Student: The target is the response regulator receiver domain-containing protein from Paraburkholderia.

Target sequence: MTMTHTMPAIRVLLVDDNADATAALGTLLELEGHEVKRAQSGPDALSIVESFTPDVALIDITMPGMDGIELAQLLRLRAQCSQTKLVALTGYTDAASRFQTDERVFDCHLTKPLSLDDLADVMRRS

Starting binder: HEEEEEEEEEEESLSVEILAELIREVREEIESSGGDIDEEELLEFLREFRRRHRLSDSQMRYLERLARKLIKYFRRKRAQ

Tutor: Every structure and binding outcome here is predicted, and none is measured.

Student: What do the binder substitutions L19I and L70I do in the first trial?

Tutor: The pair comes out level with the starting design, which remains the baseline. In the binder's second helix, L19 rests against target L116, and isoleucine reaches target L28 as well. In the fourth helix, I70 only grazes target L31, where leucine sits snugly. A gain may offset a loss, but neither substitution is tested alone.

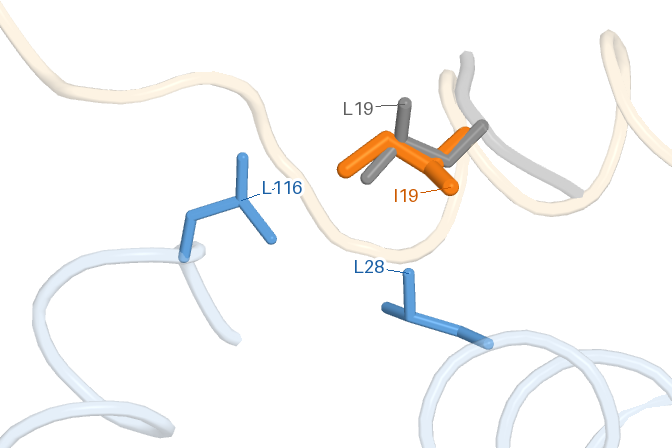
Binder L19I beside target L28 and L116, with the old side chain gray, the new one orange and target residues blue. Here and below, any dashes link polar atoms that lie close in one sampled model; the text counts only contacts that most of the models share.

Student: What about L19R with Y62W?

Tutor: That comes out far behind in the prediction. Both original binder residues lie against target L116, and the variant has no reliable placement. Burying a charged arginine beside leucine is plausibly costly, though the bulkier tryptophan could also be responsible.

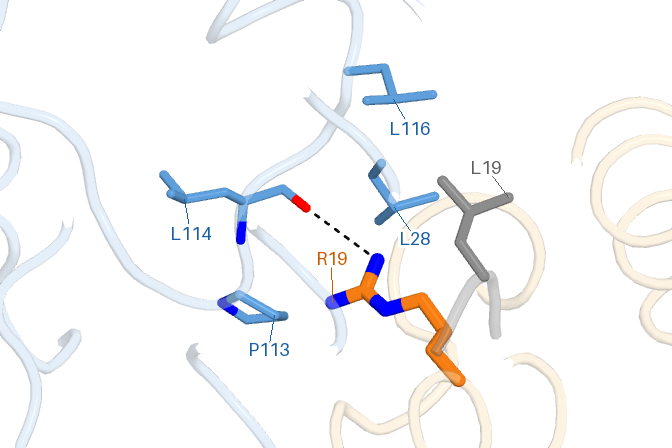
Binder L19R with target L28, P113, L114 and L116.

Student: How does E8A fare?

Tutor: It makes no real difference and is not kept. Neither glutamate nor alanine at this position in the binder's first helix has a lasting contact with the target.

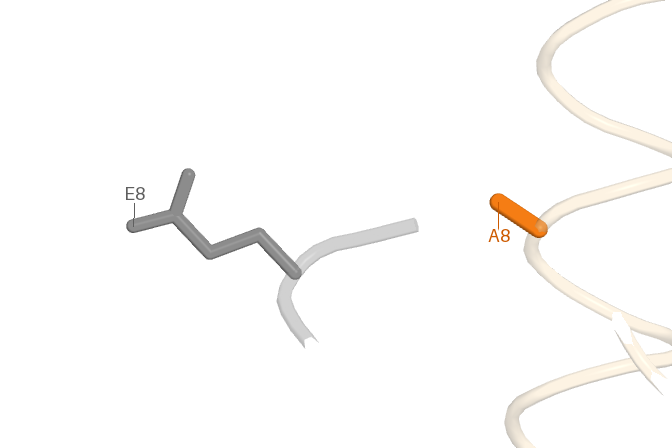
Binder E8A, with the old binder overlaid on the new pose and no target residue close enough to draw.

Student: And L14Q?

Tutor: The prediction puts it behind. Binder L14, in a loop, shares a backbone hydrogen bond with target L116, whereas the glutamine variant's placement is uncertain. Glutamine has the same backbone groups, so leucine may help by holding the loop in shape.

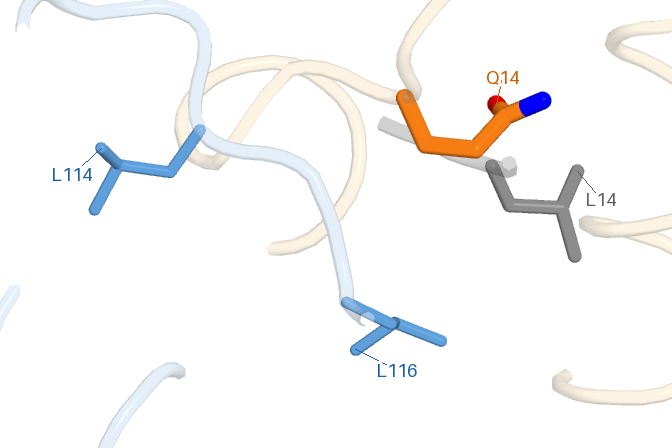
Binder L14Q with target L114 and L116.

Student: What happens with A20M and R24L together?

Tutor: They come out ahead and form the new baseline. Both lie in the binder's second helix. A20 only brushes target A24, while methionine nestles against target A21, A24 and L25. R24 has no stable partner, while leucine meets target D20 and A24. Binder R27 also gains a salt bridge to target D20. Broader nonpolar coverage of this target helix probably helps, but the credit belongs to the pair.

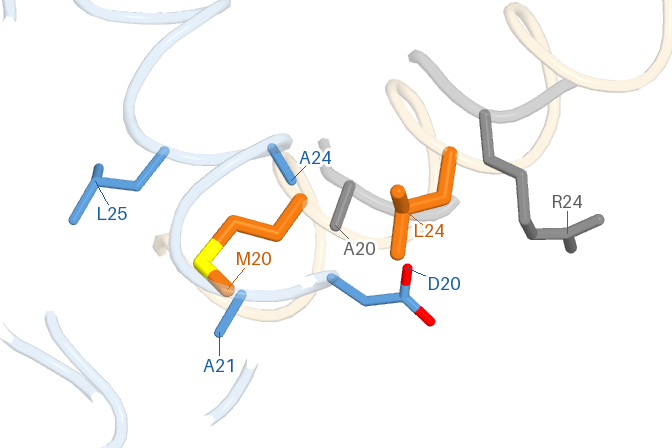
Binder A20M and R24L with target D20, A21, A24 and L25.

Student: How does E17K compare with that baseline?

Tutor: It falls behind. Glutamate and lysine at this second-helix position both lean on target P113, so the contacts don't explain it. One possibility is that a positive charge is less welcome near target K112.

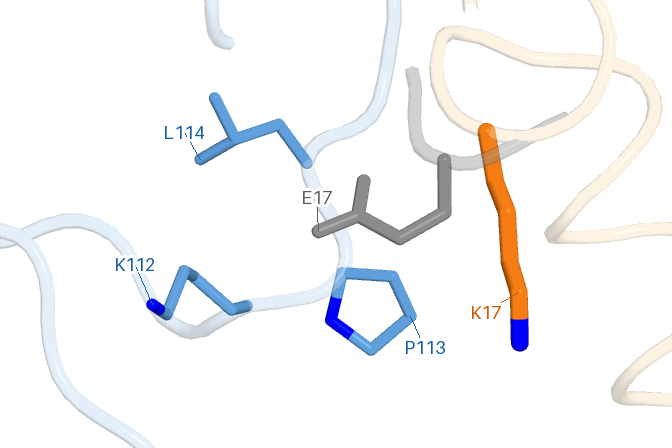
Binder E17K with target K112, P113 and L114.

Student: What does L19N do?

Tutor: It lands far behind in the prediction. Binder L19 touches target L28 and L116 in this baseline, and with asparagine no dependable pose emerges. A shorter, polar side chain seems poorly suited to the space between those leucines.

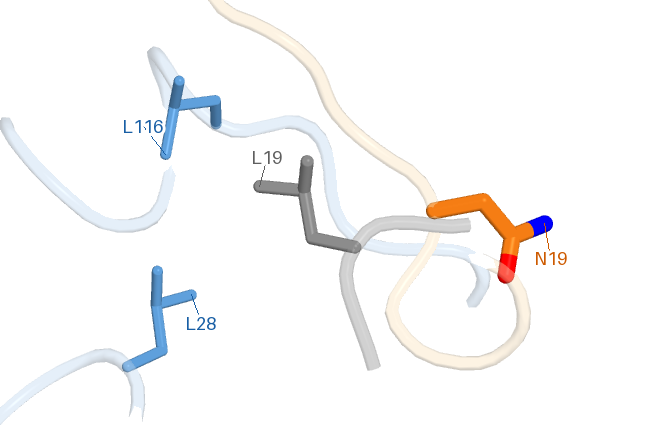
Binder L19N overlaid on the earlier design's pose, with target L28 and L116.

Student: And L24I combined with F74M?

Tutor: They roughly tie with the baseline, which stays. Binder I24 keeps leucine's contact with target A24 but loses D20, and M74 gives up phenylalanine's faint touch on target T27. The binder also loses the R27 salt bridge and the contacts of I23 with target A24 and Y73 with target T27. Meanwhile, its Y62 gains a hydrogen bond to target E32, and its L66 reaches target L31. These shifts may cancel out.

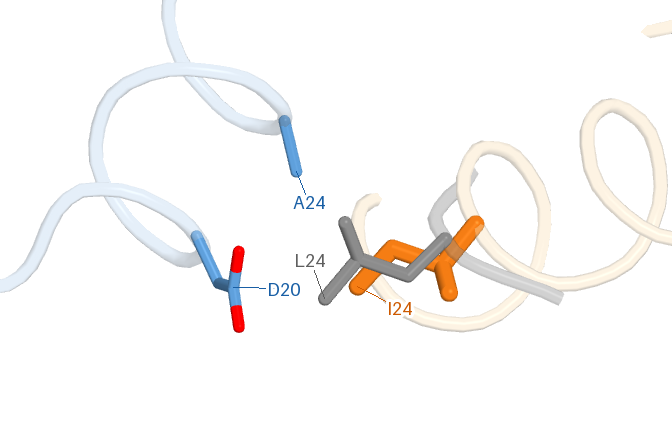
Binder L24I with target D20 and A24.

Student: Where does M20L end up?

Tutor: About even, so methionine stays. Leucine still covers target A24 and L25 but misses A21, suggesting that this extra reach matters little.

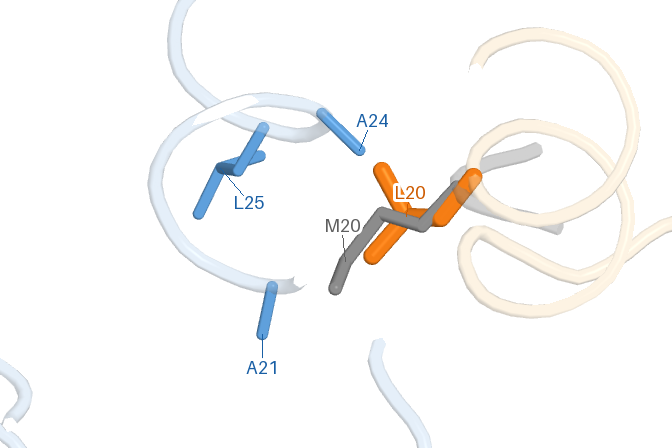
Binder M20L with target A21, A24 and L25.

Student: What about I23V?

Tutor: It comes out far ahead in the prediction and becomes the baseline. Both side chains sit against target A24, T27 and L28 from the binder's second helix, so the contacts alone don't account for the gain. Valine is one carbon smaller and might let the helices settle together more comfortably.

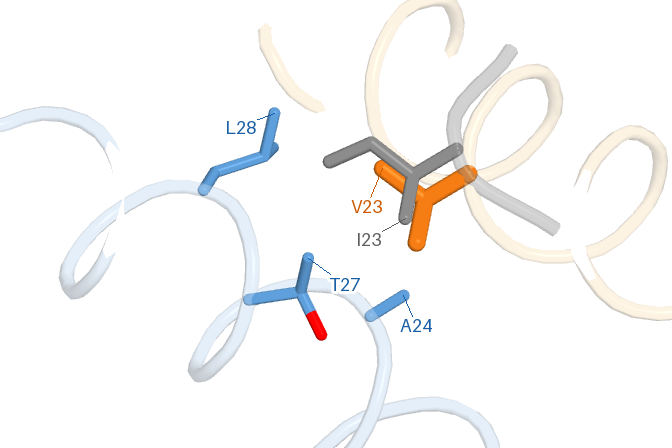
Binder I23V with target A24, T27 and L28.

Student: How does E6L do?

Tutor: The result is essentially unchanged, and E6 is retained. Neither residue engages the target steadily from this first-helix site, so the added nonpolar surface apparently goes unused.

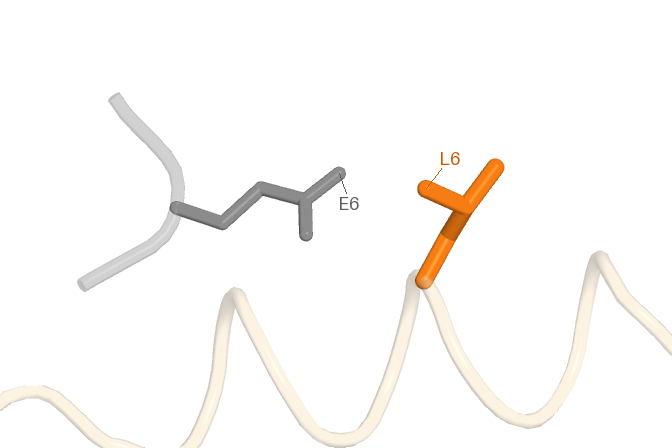
Binder E6L, with the old binder overlaid on the new pose and no target residue within drawing range.

Student: What comes of V16M with Y73T?

Tutor: Together they come out behind. In the binder's second helix, M16 preserves valine's backbone hydrogen bond to target L114 and its contacts with L114, S115 and L116, but loses L119. In the fourth helix, Y73 lies across target T27 and L31 and hydrogen-bonds to E30, whereas the smaller threonine merely skims L31. Binder K77 gains a salt bridge to target E30, while binder E17 loses its hydrogen bond to the target L114 backbone. Either substitution could cause the setback.

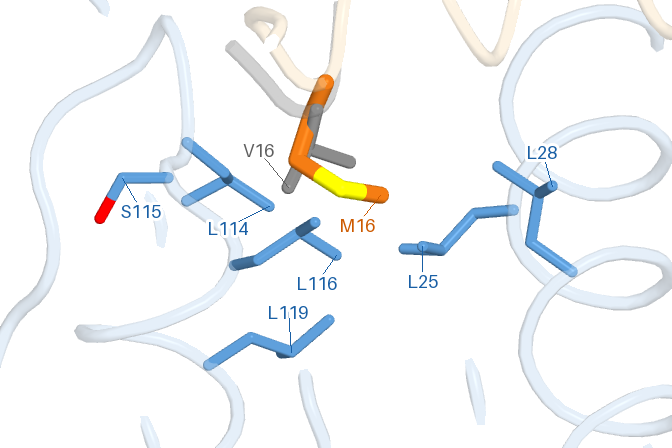
Binder V16M with target L25, L28, L114, S115, L116 and L119.

Student: And L24K?

Tutor: That variant is behind the baseline. Leucine fits against target D20 and A24, while lysine hardly meets either. A positive charge might seem a natural partner for aspartate, but close nonpolar contact appears more useful here.

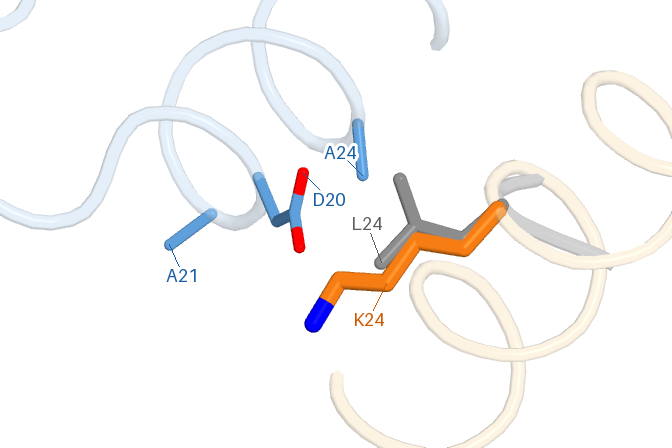
Binder L24K with target D20, A21 and A24.

Student: What is the outcome for E12D?

Tutor: It draws level and is not carried forward. E12, in the binder's first helix, sits near the similarly negative target D117, while the shorter aspartate has no persistent contact. Binder V16 also loses touch with target L119, which might offset any relief from repulsion.

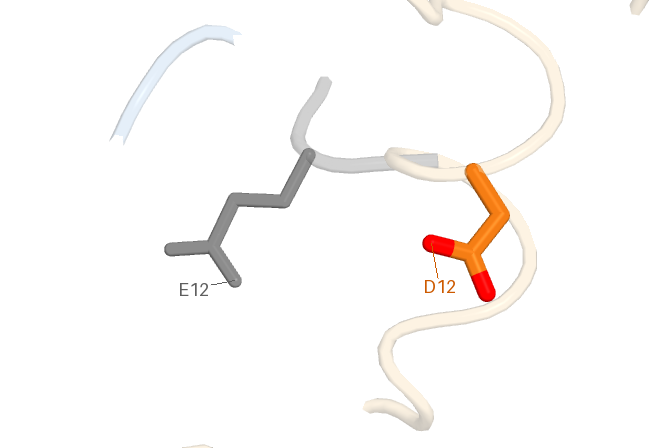
Binder E12D, with the old binder overlaid on the new pose and no target residue near enough to show.

Student: How about V16F?

Tutor: The prediction places it far behind. The backbone hydrogen bond and side-chain contact with target L114 survive, but phenylalanine meets target L25 and L28 in place of S115, L116 and L119. Binder K69 picks up target L31, yet binder E17 loses its hydrogen bond, and binder M20 and L24 lose target L25 and A24, respectively. The ring probably takes up too much room and displaces its neighbours.

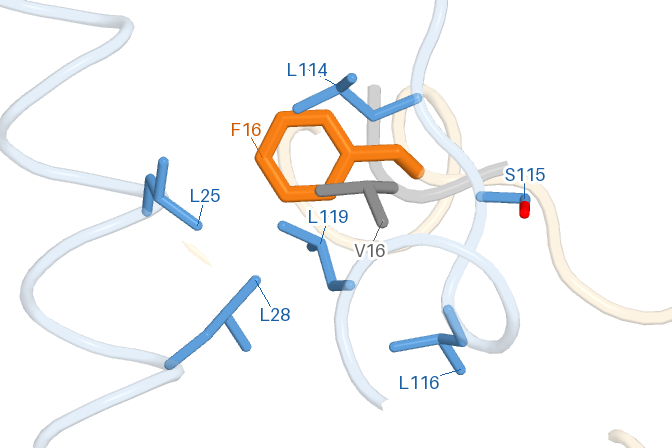
Binder V16F with target L25, L28, L114, S115, L116 and L119.

Student: What happens with L19K?

Tutor: It comes out behind. Like leucine, lysine touches target L28 and L116, but binder E17 loses its hydrogen bond to target L114. Lysine's carbon chain may partly imitate leucine, as asparagine cannot, while its charge remains a poor match for this nonpolar patch.

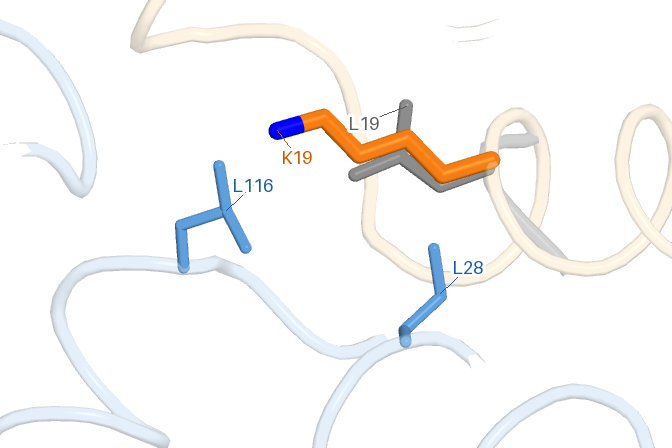
Binder L19K with target L28 and L116.

Student: And S15T?

Tutor: This one moves ahead in the prediction and becomes the baseline. In the loop before the binder's second helix, serine makes only glancing contact with target P113 and L114, whereas threonine rests firmly against P113. Its extra methyl group plausibly suits the nonpolar proline ring.

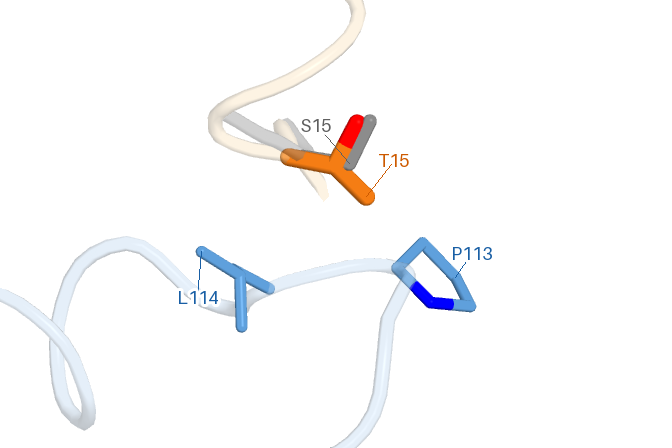
Binder S15T with target P113 and L114.

Student: Which design is best overall?

Tutor: The one carrying S15T, A20M, I23V and R24L. It comes out far ahead of the start, with a confidently predicted interface.

Final binder: HEEEEEEEEEEESLTVEILMELVLEVREEIESSGGDIDEEELLEFLREFRRRHRLSDSQMRYLERLARKLIKYFRRKRAQ

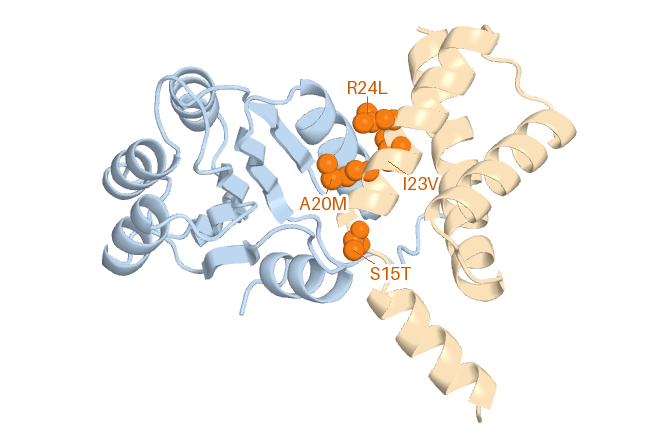
The final complex, with the target pale blue, the binder pale orange and side chains that differ from the start as orange spheres.

Student: So what does this target want from a binder?

Tutor: The predictions favor a carefully sized nonpolar face on the binder's second helix. That means compact valine at 16 against target L114, L116 and L119, leucine or perhaps isoleucine at 19 against target L28 and L116, and valine at 23. Methionine or leucine at 20 and leucine or perhaps isoleucine at 24 cover the area around target A24. Beside this face, binder T15 meets target P113, while binder L66, L70 and Y73 cover target L28, L31 and T27.

Polar links frame the modelled interface. Binder V16 and E17 hydrogen-bond to the target L114 backbone, binder Y73 to target E30, and binder R27 pairs with target D20, although that bridge seems replaceable.

The substitutions tried in the binder's first helix change little. The predictions argue against polar or charged residues at binder position 19, a bulky ring at 16, lysine at 17 or 24, and glutamine at 14.